User: The target is the ribonuclease P protein component: MMALTFRLRKHSDYQRVYKASRKQFAKQMTYFFTLRPQLGPDGTPLRDAEESTPRVGLTVGKVMGKAVDRNRIKRRMREAVRRNIASLSLPVDVVLHPRRSVIDLDFTVLDREVAQVFRMIQKAAEKQQEKQQDKQQNAPPPAS

The starting nanobody, numbered sequentially along its chain, is: EVQLVESGGGLVQAGGSLRLSCVASGIILRYQIMAWYRQPPGNERDWVATIQGSRTYYADSVKGRFTVSRDNAKNTLYLQMNSLEPEDTATYYCWDVNRRIWGQGTLVTVSS

Structure prediction before any mutation:
Amino acid sequence: MMALTFRLRKHSDYQRVYKASRKQFAKQMTYFFTLRPQLGPDGTPLRDAEESTPRVGLTVGKVMGKAVDRNRIKRRMREAVRRNIASLSLPVDVVLHPRRSVIDLDFTVLDREVAQVFRMIQKAAEKQQEKQQDKQQNAPPPAS
Amino acid sequence: EVQLVESGGGLVQAGGSLRLSCVASGIILRYQIMAWYRQPPGNERDWVATIQGSRTYYADSVKGRFTVSRDNAKNTLYLQMNSLEPEDTATYYCWDVNRRIWGQGTLVTVSS
């Protein structure tokens, strides 16, 4: 139930993330992310709850091993994501590419790496919003 | 705890002006995408205006008459409403887009 509210599911959403971002590197995974629009094209706020929440997808290619190995990677990654998703407080779309090492990695180590990755994503997204708002903050409106 | 408190509403004659305020506490307003909505009597809330960084957006019905702005030192969002018409009569709410929090609302009545 909880996993469905933060999964990135559509192939087109994965492609949008890849096109809008650069590959980032951590020890046990590579990752991509982008901040979703929070307003429609006319400036009307997107008020659907799903539009305001983070979404996380996984890509586990056939090079990672047999189906049983890939499913083990997916299960371990989904649990680590579930434990750390609250640290993402902006509507980001994230795609994680775990390395084969995740199959047998101590879960505590995996959990910490996902926490670190999400912290980095959250800081980058916050900087983007602050940079835009800082420009507006220091420009008072023209006198009448 | 995050609160948004609107004020500045009241009774005004058609053609008049009012400035609404929305004071924020528990957040730093400048980091938020903020919007104004209004709820006419017996109707749903309608979007009025949005401010995101330096960008402002307006519903067609209020363009050229209403201006959204903020004062970051006072942690306050404003809506300047000019050339008011009776159809602008509504309860006005501020909305924090990021946190999904409504204010309490302030009533504006425009008499003909």
């Amino acid at each position: 139930m909880m996993a469905l509210t933060f999964r990135l599911r559509k192939h087109s959403d994965y492609q949008r993330v890849y096109k809008a971002s650069r590959k980032q590197f951590a020890k046990q995974m590579t990752y991509f992310f982008t901040l979703r629009p929070q307003l429609g094209p006319d400036g009307t706020p997107l008020r659907d709850a799903e539009e305001s929440t983070p979404r996380v997808g996984l890509t586990v290619g056939k090079v990672m091993g047999k189906a049983v190995d890939r499913n083990r990677i997916k299960r371990r990654m989904r649990e680590a994501v579930r434990r750390n998703i609250a640290s993402l407080s902006l509507p980001v779309d994230v795609v994680l590419h775990p390395r084969r090492s995740v199959i047998d990695l101590d879960f505590t180590v995996l959990d910490r790496e996902v926490a670190q990755v999400f912290r980095m994503i959250q800081k980058a997204a916050e900087k983007q919003q602050e940079k835009q708002q800082d420009k507006q903050q220091n420009a008072p409106p023209p006198a009448s | 705890e995050v609160q948004l408190v609107e004020s500045g509403g009241g009774l005004v004659q058609a053609g008049g002006s009012l400035r609404l305020s929305c004071v924020a506490s528990g957040i730093i307003l400048r980091y938020q995408i903020m919007a104004w909505y209004r709820q006419p009597p017996g109707n749903e809330r309608d979007w009025v205006a949005t401010i995101q960084g330096s960008r402002t957006y307006y519903a067609d019905s209020v363009k050229g008459r209403f201006t959204v702005s903020r004062d970051n030192a006072k942690n306050t969002l404003y809506l300047q409403m000019n050339s008011l018409e009776p159809e602008d009569t509504a309860t006005y709410y501020c909305w924090d887009v990021n946190r999904r929090i409504w204010g309490q609302g302030t009533l504006v009545t425009v008499s003909s």

Every structure and outcome here is computed by a model, not measured in an experiment.

What does Q52->V do in the nanobody's CDR2?

Reply: It ranks about the same, so the starting design remains the current lead. Q52 lies against target L39, while the shorter valine meets target Q133 in a shifted pose. Binder R55 gains a hydrogen bond to target Q137 and binder Y31 leaves target E130, so the changes may cancel out.

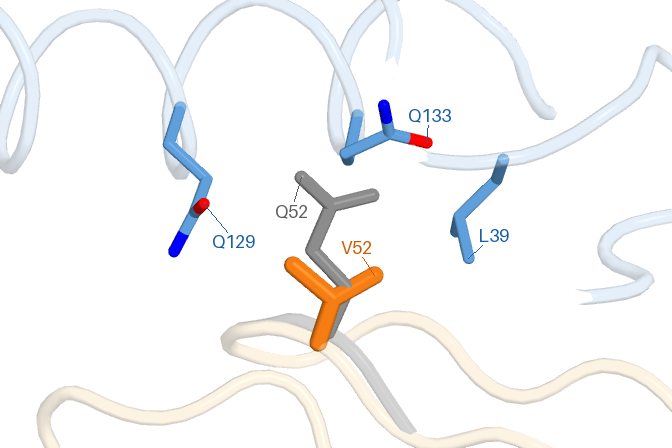
Q52->V near target L39, Q129 and Q133, with the old binder laid onto the new pose, the old side chain gray, the new one orange and target residues blue. The close-ups each come from a single predicted structure, whose polar contacts are dashed; the description keeps to bonds found in a majority of the models.

User: What about Q32->L in CDR1 with Y57->K in CDR2?

Reply: The pair is expected to help and becomes the current lead. Position 32 goes from grazing target Q133 to grazing L90 and Q129, while K57 keeps the tyrosine's contact with target G43 but not D42. The pose shifts, bringing binder R30 and Y31 against the target's helical E130 and E126. That new seating may explain the gain, though neither mutation can be credited alone.

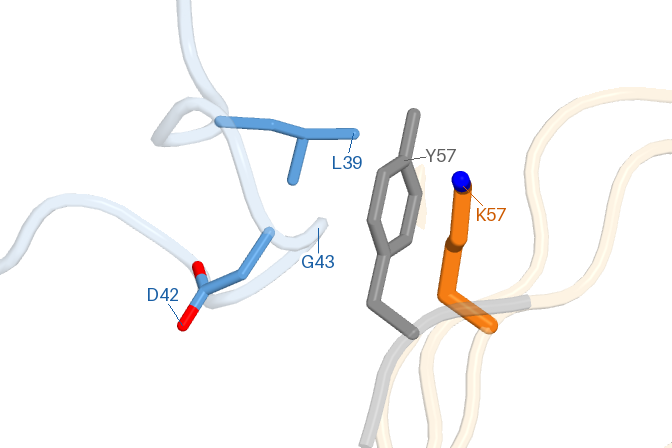
Y57->K beside target L39, D42 and G43.

User: And Q52->V on this background?

Reply: Here it is predicted to weaken binding greatly. Q52 now rests against target Q132, and with valine the model cannot place the nanobody reliably. The shifted pose may depend more on glutamine's reach and polar tip.

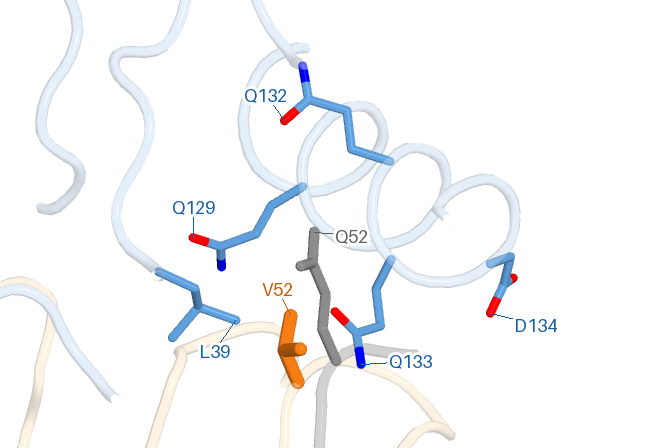
Q52->V among target L39, Q129, Q132, Q133 and D134.

User: How does Y31->M in CDR1 fare?

Reply: It ranks far worse. Y31 lies against target E126 and E130, and its backbone hydrogen-bonds to Q129. Methionine holds no lasting contact, and binder N98 also loses its bond to target Q129. The broad ring probably seats the loop on this helix better than a flexible chain can.

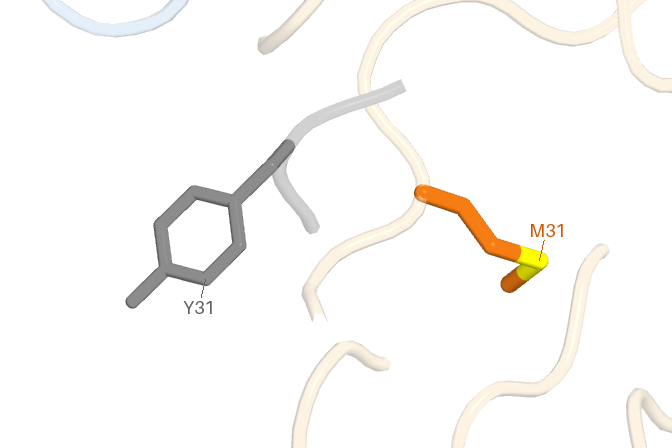
Y31->M, with the old binder laid onto the new pose and no target residue close enough to draw.

User: What if L32->Q is combined with R55->K in CDR2?

Reply: Together they are predicted to destabilize the complex severely. L32 only brushes target L90 and Q129, and R55 only brushes target Q132 and D134, yet the mutant has no dependable placement. Such light contacts do not explain so large a loss.

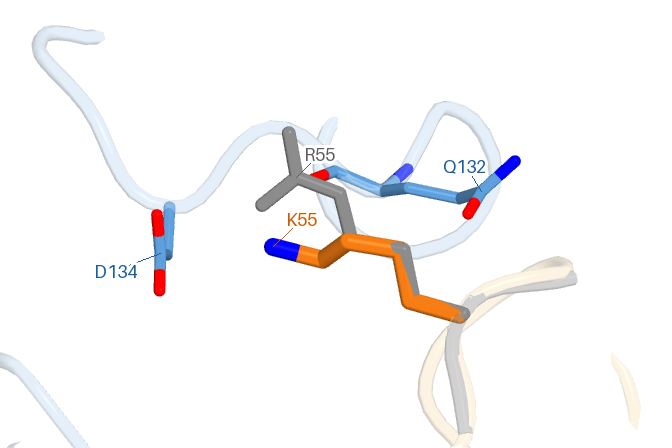
R55->K near target Q132 and D134, with the mutant laid onto the earlier pose.

User: What happens with L32->Y?

Reply: Binding is predicted to strengthen, and this mutant becomes the current lead. Where leucine merely skims the target, tyrosine lies against L90 and hydrogen-bonds to S89. Its ring and hydroxyl seem well matched to a greasy side chain next to a polar one. Target Q129 also trades its bond to the backbone of binder Y31 for one to binder Q52.

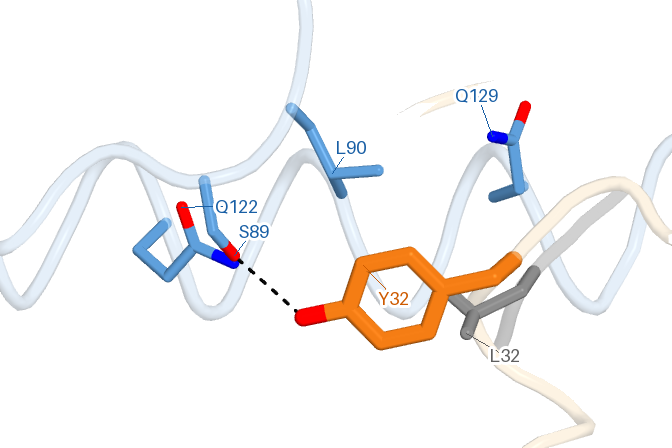
L32->Y among target S89, L90, Q122 and Q129.

User: How about S54->F in CDR2 with V97->Y in CDR3?

Reply: They are expected to hurt badly. S54 touches target Q133 and hydrogen-bonds to Q137, while V97 sits against target P45. With both rings in place, no trustworthy pose emerges. Crowding at either site is plausible, and phenylalanine also lacks serine's hydroxyl.

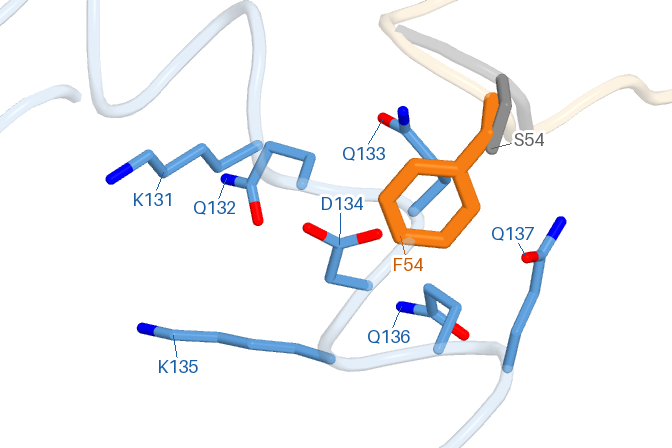
S54->F beside target K131 through Q137, with the mutant laid onto the earlier pose.

User: What does Y32->Q do on its own?

Reply: The mutant ranks much worse, and its placement becomes uncertain. Glutamine can form hydrogen bonds, but it apparently cannot replace a tyrosine that both bonds to target S89 and covers L90.

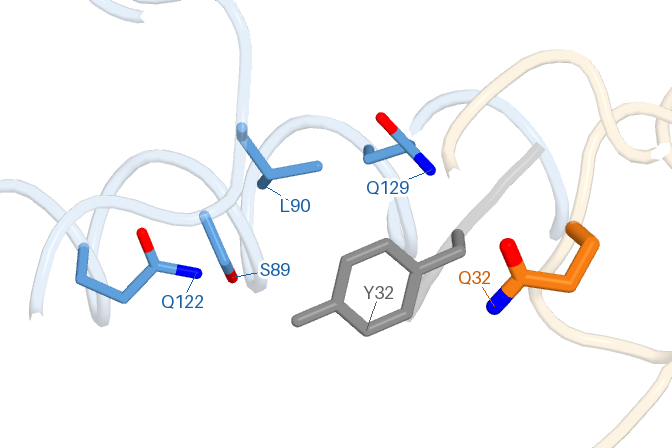
Y32->Q near target S89, L90, Q122 and Q129.

User: And R30->S in CDR1 with K57->F?

Reply: This pair is predicted to stabilize the complex, and both mutations carry forward in the current lead. Serine replaces arginine's salt bridge to target E130 with a hydrogen bond. K57 contacts only target G43, whereas phenylalanine spreads across L39, D42 and G43, and binder Q52 regains target L39. A nonpolar ring plausibly suits that leucine and the exposed glycine backbone, but the two mutations' effects are not separated.

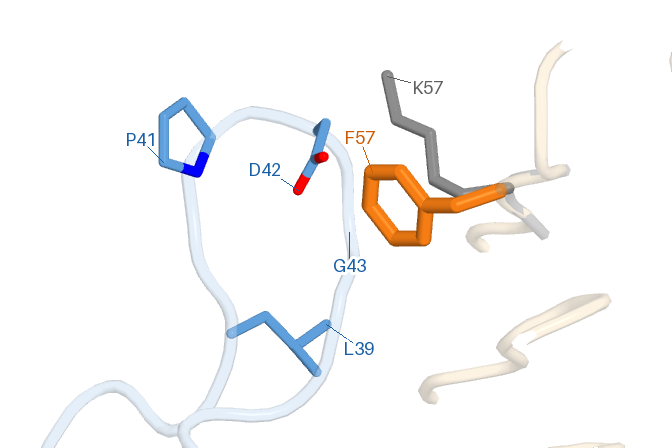
K57->F beside target L39, P41, D42 and G43.

User: What comes of Y32->F with R55->Y?

Reply: Predicted binding weakens sharply. F32 still lies on target L90 but has no hydroxyl for S89. R55 runs along target Q132, Q133 and D134, forming a salt bridge with the aspartate, while the uncharged tyrosine meets A139 instead. Binder S30 also loses target E130. Either missing polar link could be responsible.

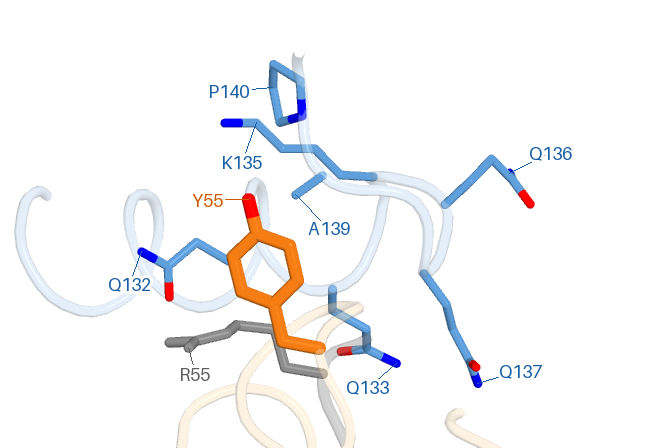
R55->Y near target Q132, Q133, K135, Q136, Q137, A139 and P140.

User: What about A35->L in CDR1 with R99->I in CDR3?

Reply: The combination is expected to hurt. Leucine presses on target P45, which alanine only grazes, and isoleucine loses arginine's faint contact with target S89. Meanwhile, binder W47 comes off P45, and binder N98 leaves target L90 and Q129 for Q38. The extra bulk at 35 may displace existing contacts, though the change at 99 could also matter.

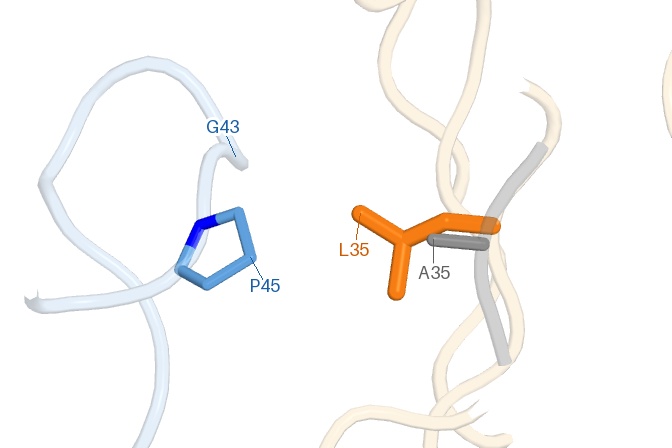
A35->L next to target G43 and P45.

User: How do G53->A in CDR2 and V97->A fare?

Reply: They rank far below the current lead. G53 lightly touches target Q129, E130 and Q132, but A53 keeps no regular contact, and A97 only skims the target P45 that valine rests on. Binder S30 and Y31 lose target E130 and E126, respectively. The CDR2 turn may need glycine's flexibility, or the proline may need valine's bulk.

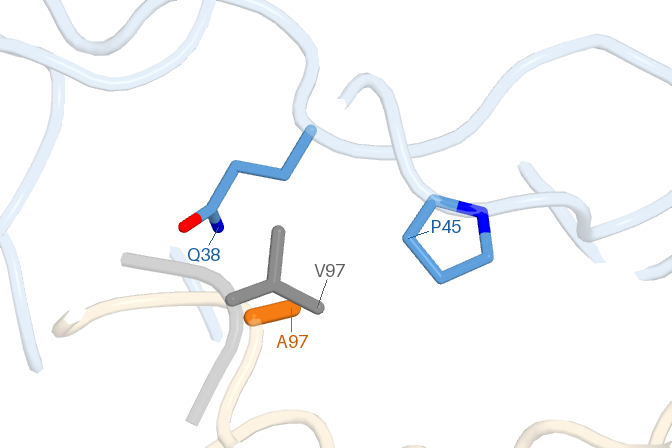
V97->A near target Q38 and P45.

User: What if Y32->N is paired with N98->S in CDR3?

Reply: The complex is predicted to be strongly destabilized. N32 gives up target S89 and L90 and just reaches Q129. N98 touches target L90 and hydrogen-bonds to Q129, whereas serine bonds to Q38. The pose shifts, and binder S30 and Y31 lose target E130 and E126. The shorter side chains probably fail to span the gap between L90 and the helix.

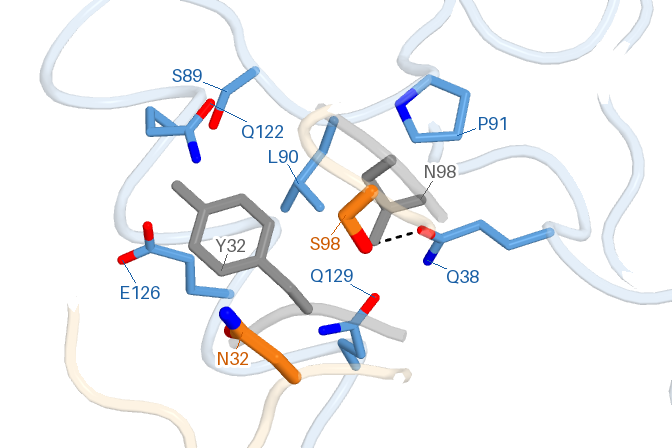
N98->S and Y32->N among target Q38, S89, L90, P91, Q122, E126 and Q129.

User: And Y31->K with R55->K?

Reply: These are expected to hurt considerably. K31 keeps tyrosine's contacts with target E126 and E130, adding a salt bridge to E126 and a backbone bond to Q129. However, K55 loses arginine's hold on target Q132 through D134, and binder S30 and Y32 lose their hydrogen bonds. Keeping the positive charge at 55 may not be enough without arginine's broad tip, although K31 could share the blame.

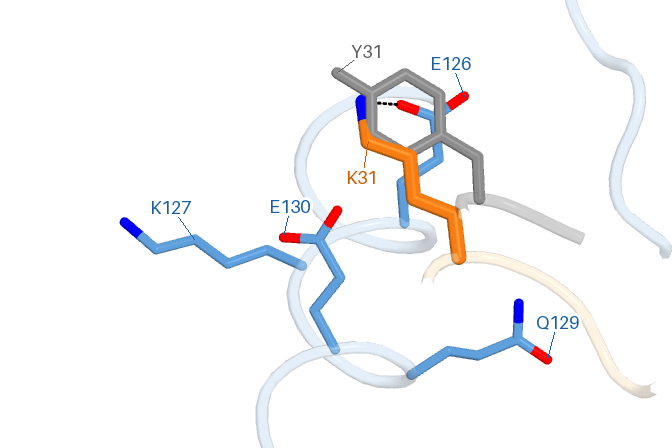
Y31->K beside target E126, K127, Q129 and E130.

User: What do N98->H and R99->Q do?

Reply: They are predicted to weaken binding markedly. Histidine retains asparagine's contact with target L90 but bonds to Q38 instead of Q129, and Q99 loses arginine's slight touch on target S89. Binder S30 and Y31 again lose target E130 and E126. Asparagine's link to Q129 may help keep CDR1 against the helix, but its role is not isolated.

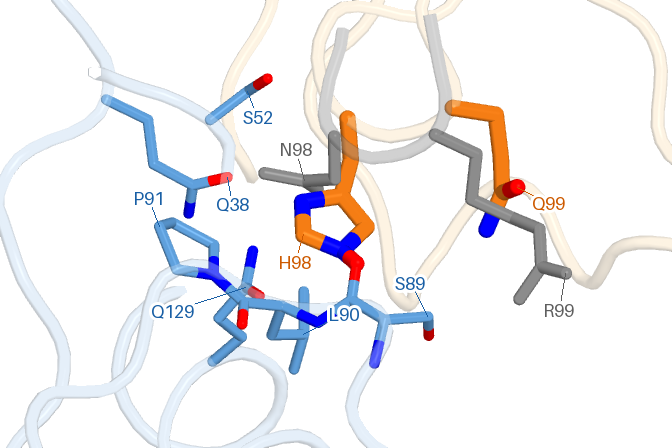
N98->H and R99->Q near target Q38, S52, S89, L90, P91 and Q129.

User: Which design is best overall, and what does this target want from a binder?

Reply: The best design carries R30->S, Q32->Y and Y57->F, ranks far better than the start and has a confidently predicted interface.

Its sequence is: EVQLVESGGGLVQAGGSLRLSCVASGIILSYYIMAWYRQPPGNERDWVATIQGSRTFYADSVKGRFTVSRDNAKNTLYLQMNSLEPEDTATYYCWDVNRRIWGQGTLVTVSS

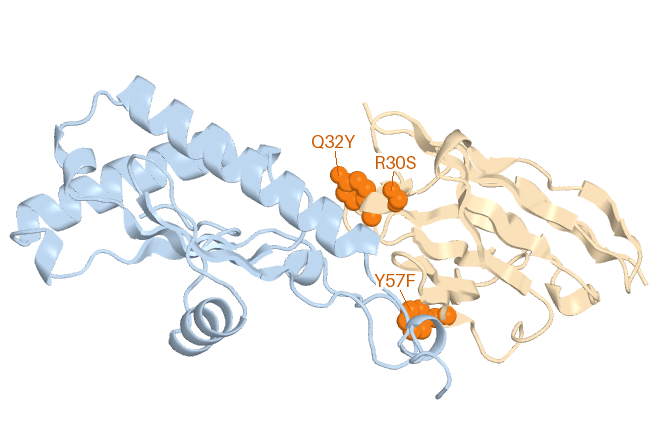
The final complex, with the target pale blue, the binder pale orange and side chains that differ from the start as orange spheres.

The predictions favor tyrosine at binder position 32, with its ring on target L90 and its hydroxyl bonded to S89, the one gain traced to a single mutation. Along the target's E126, Q129 and E130, they favor a ring at binder position 31 and hydrogen-bonding side chains in S30, Q52 and N98. Just beyond, small binder S54 bonds to the backbone of target Q132, and binder R55 pairs with target D134.

The target loop from Q38 to R47 takes mostly nonpolar contacts from binder I33, W47, F57 and V97, with binder T50 and R100 bonding to its backbone.

The predictions argue against removing the tyrosines at 31 and 32 or putting valine at 52 in this pose. Replacing R55 or N98, enlarging A35, G53 or S54, and resizing V97 also look unfavorable, though that evidence comes only from paired mutations.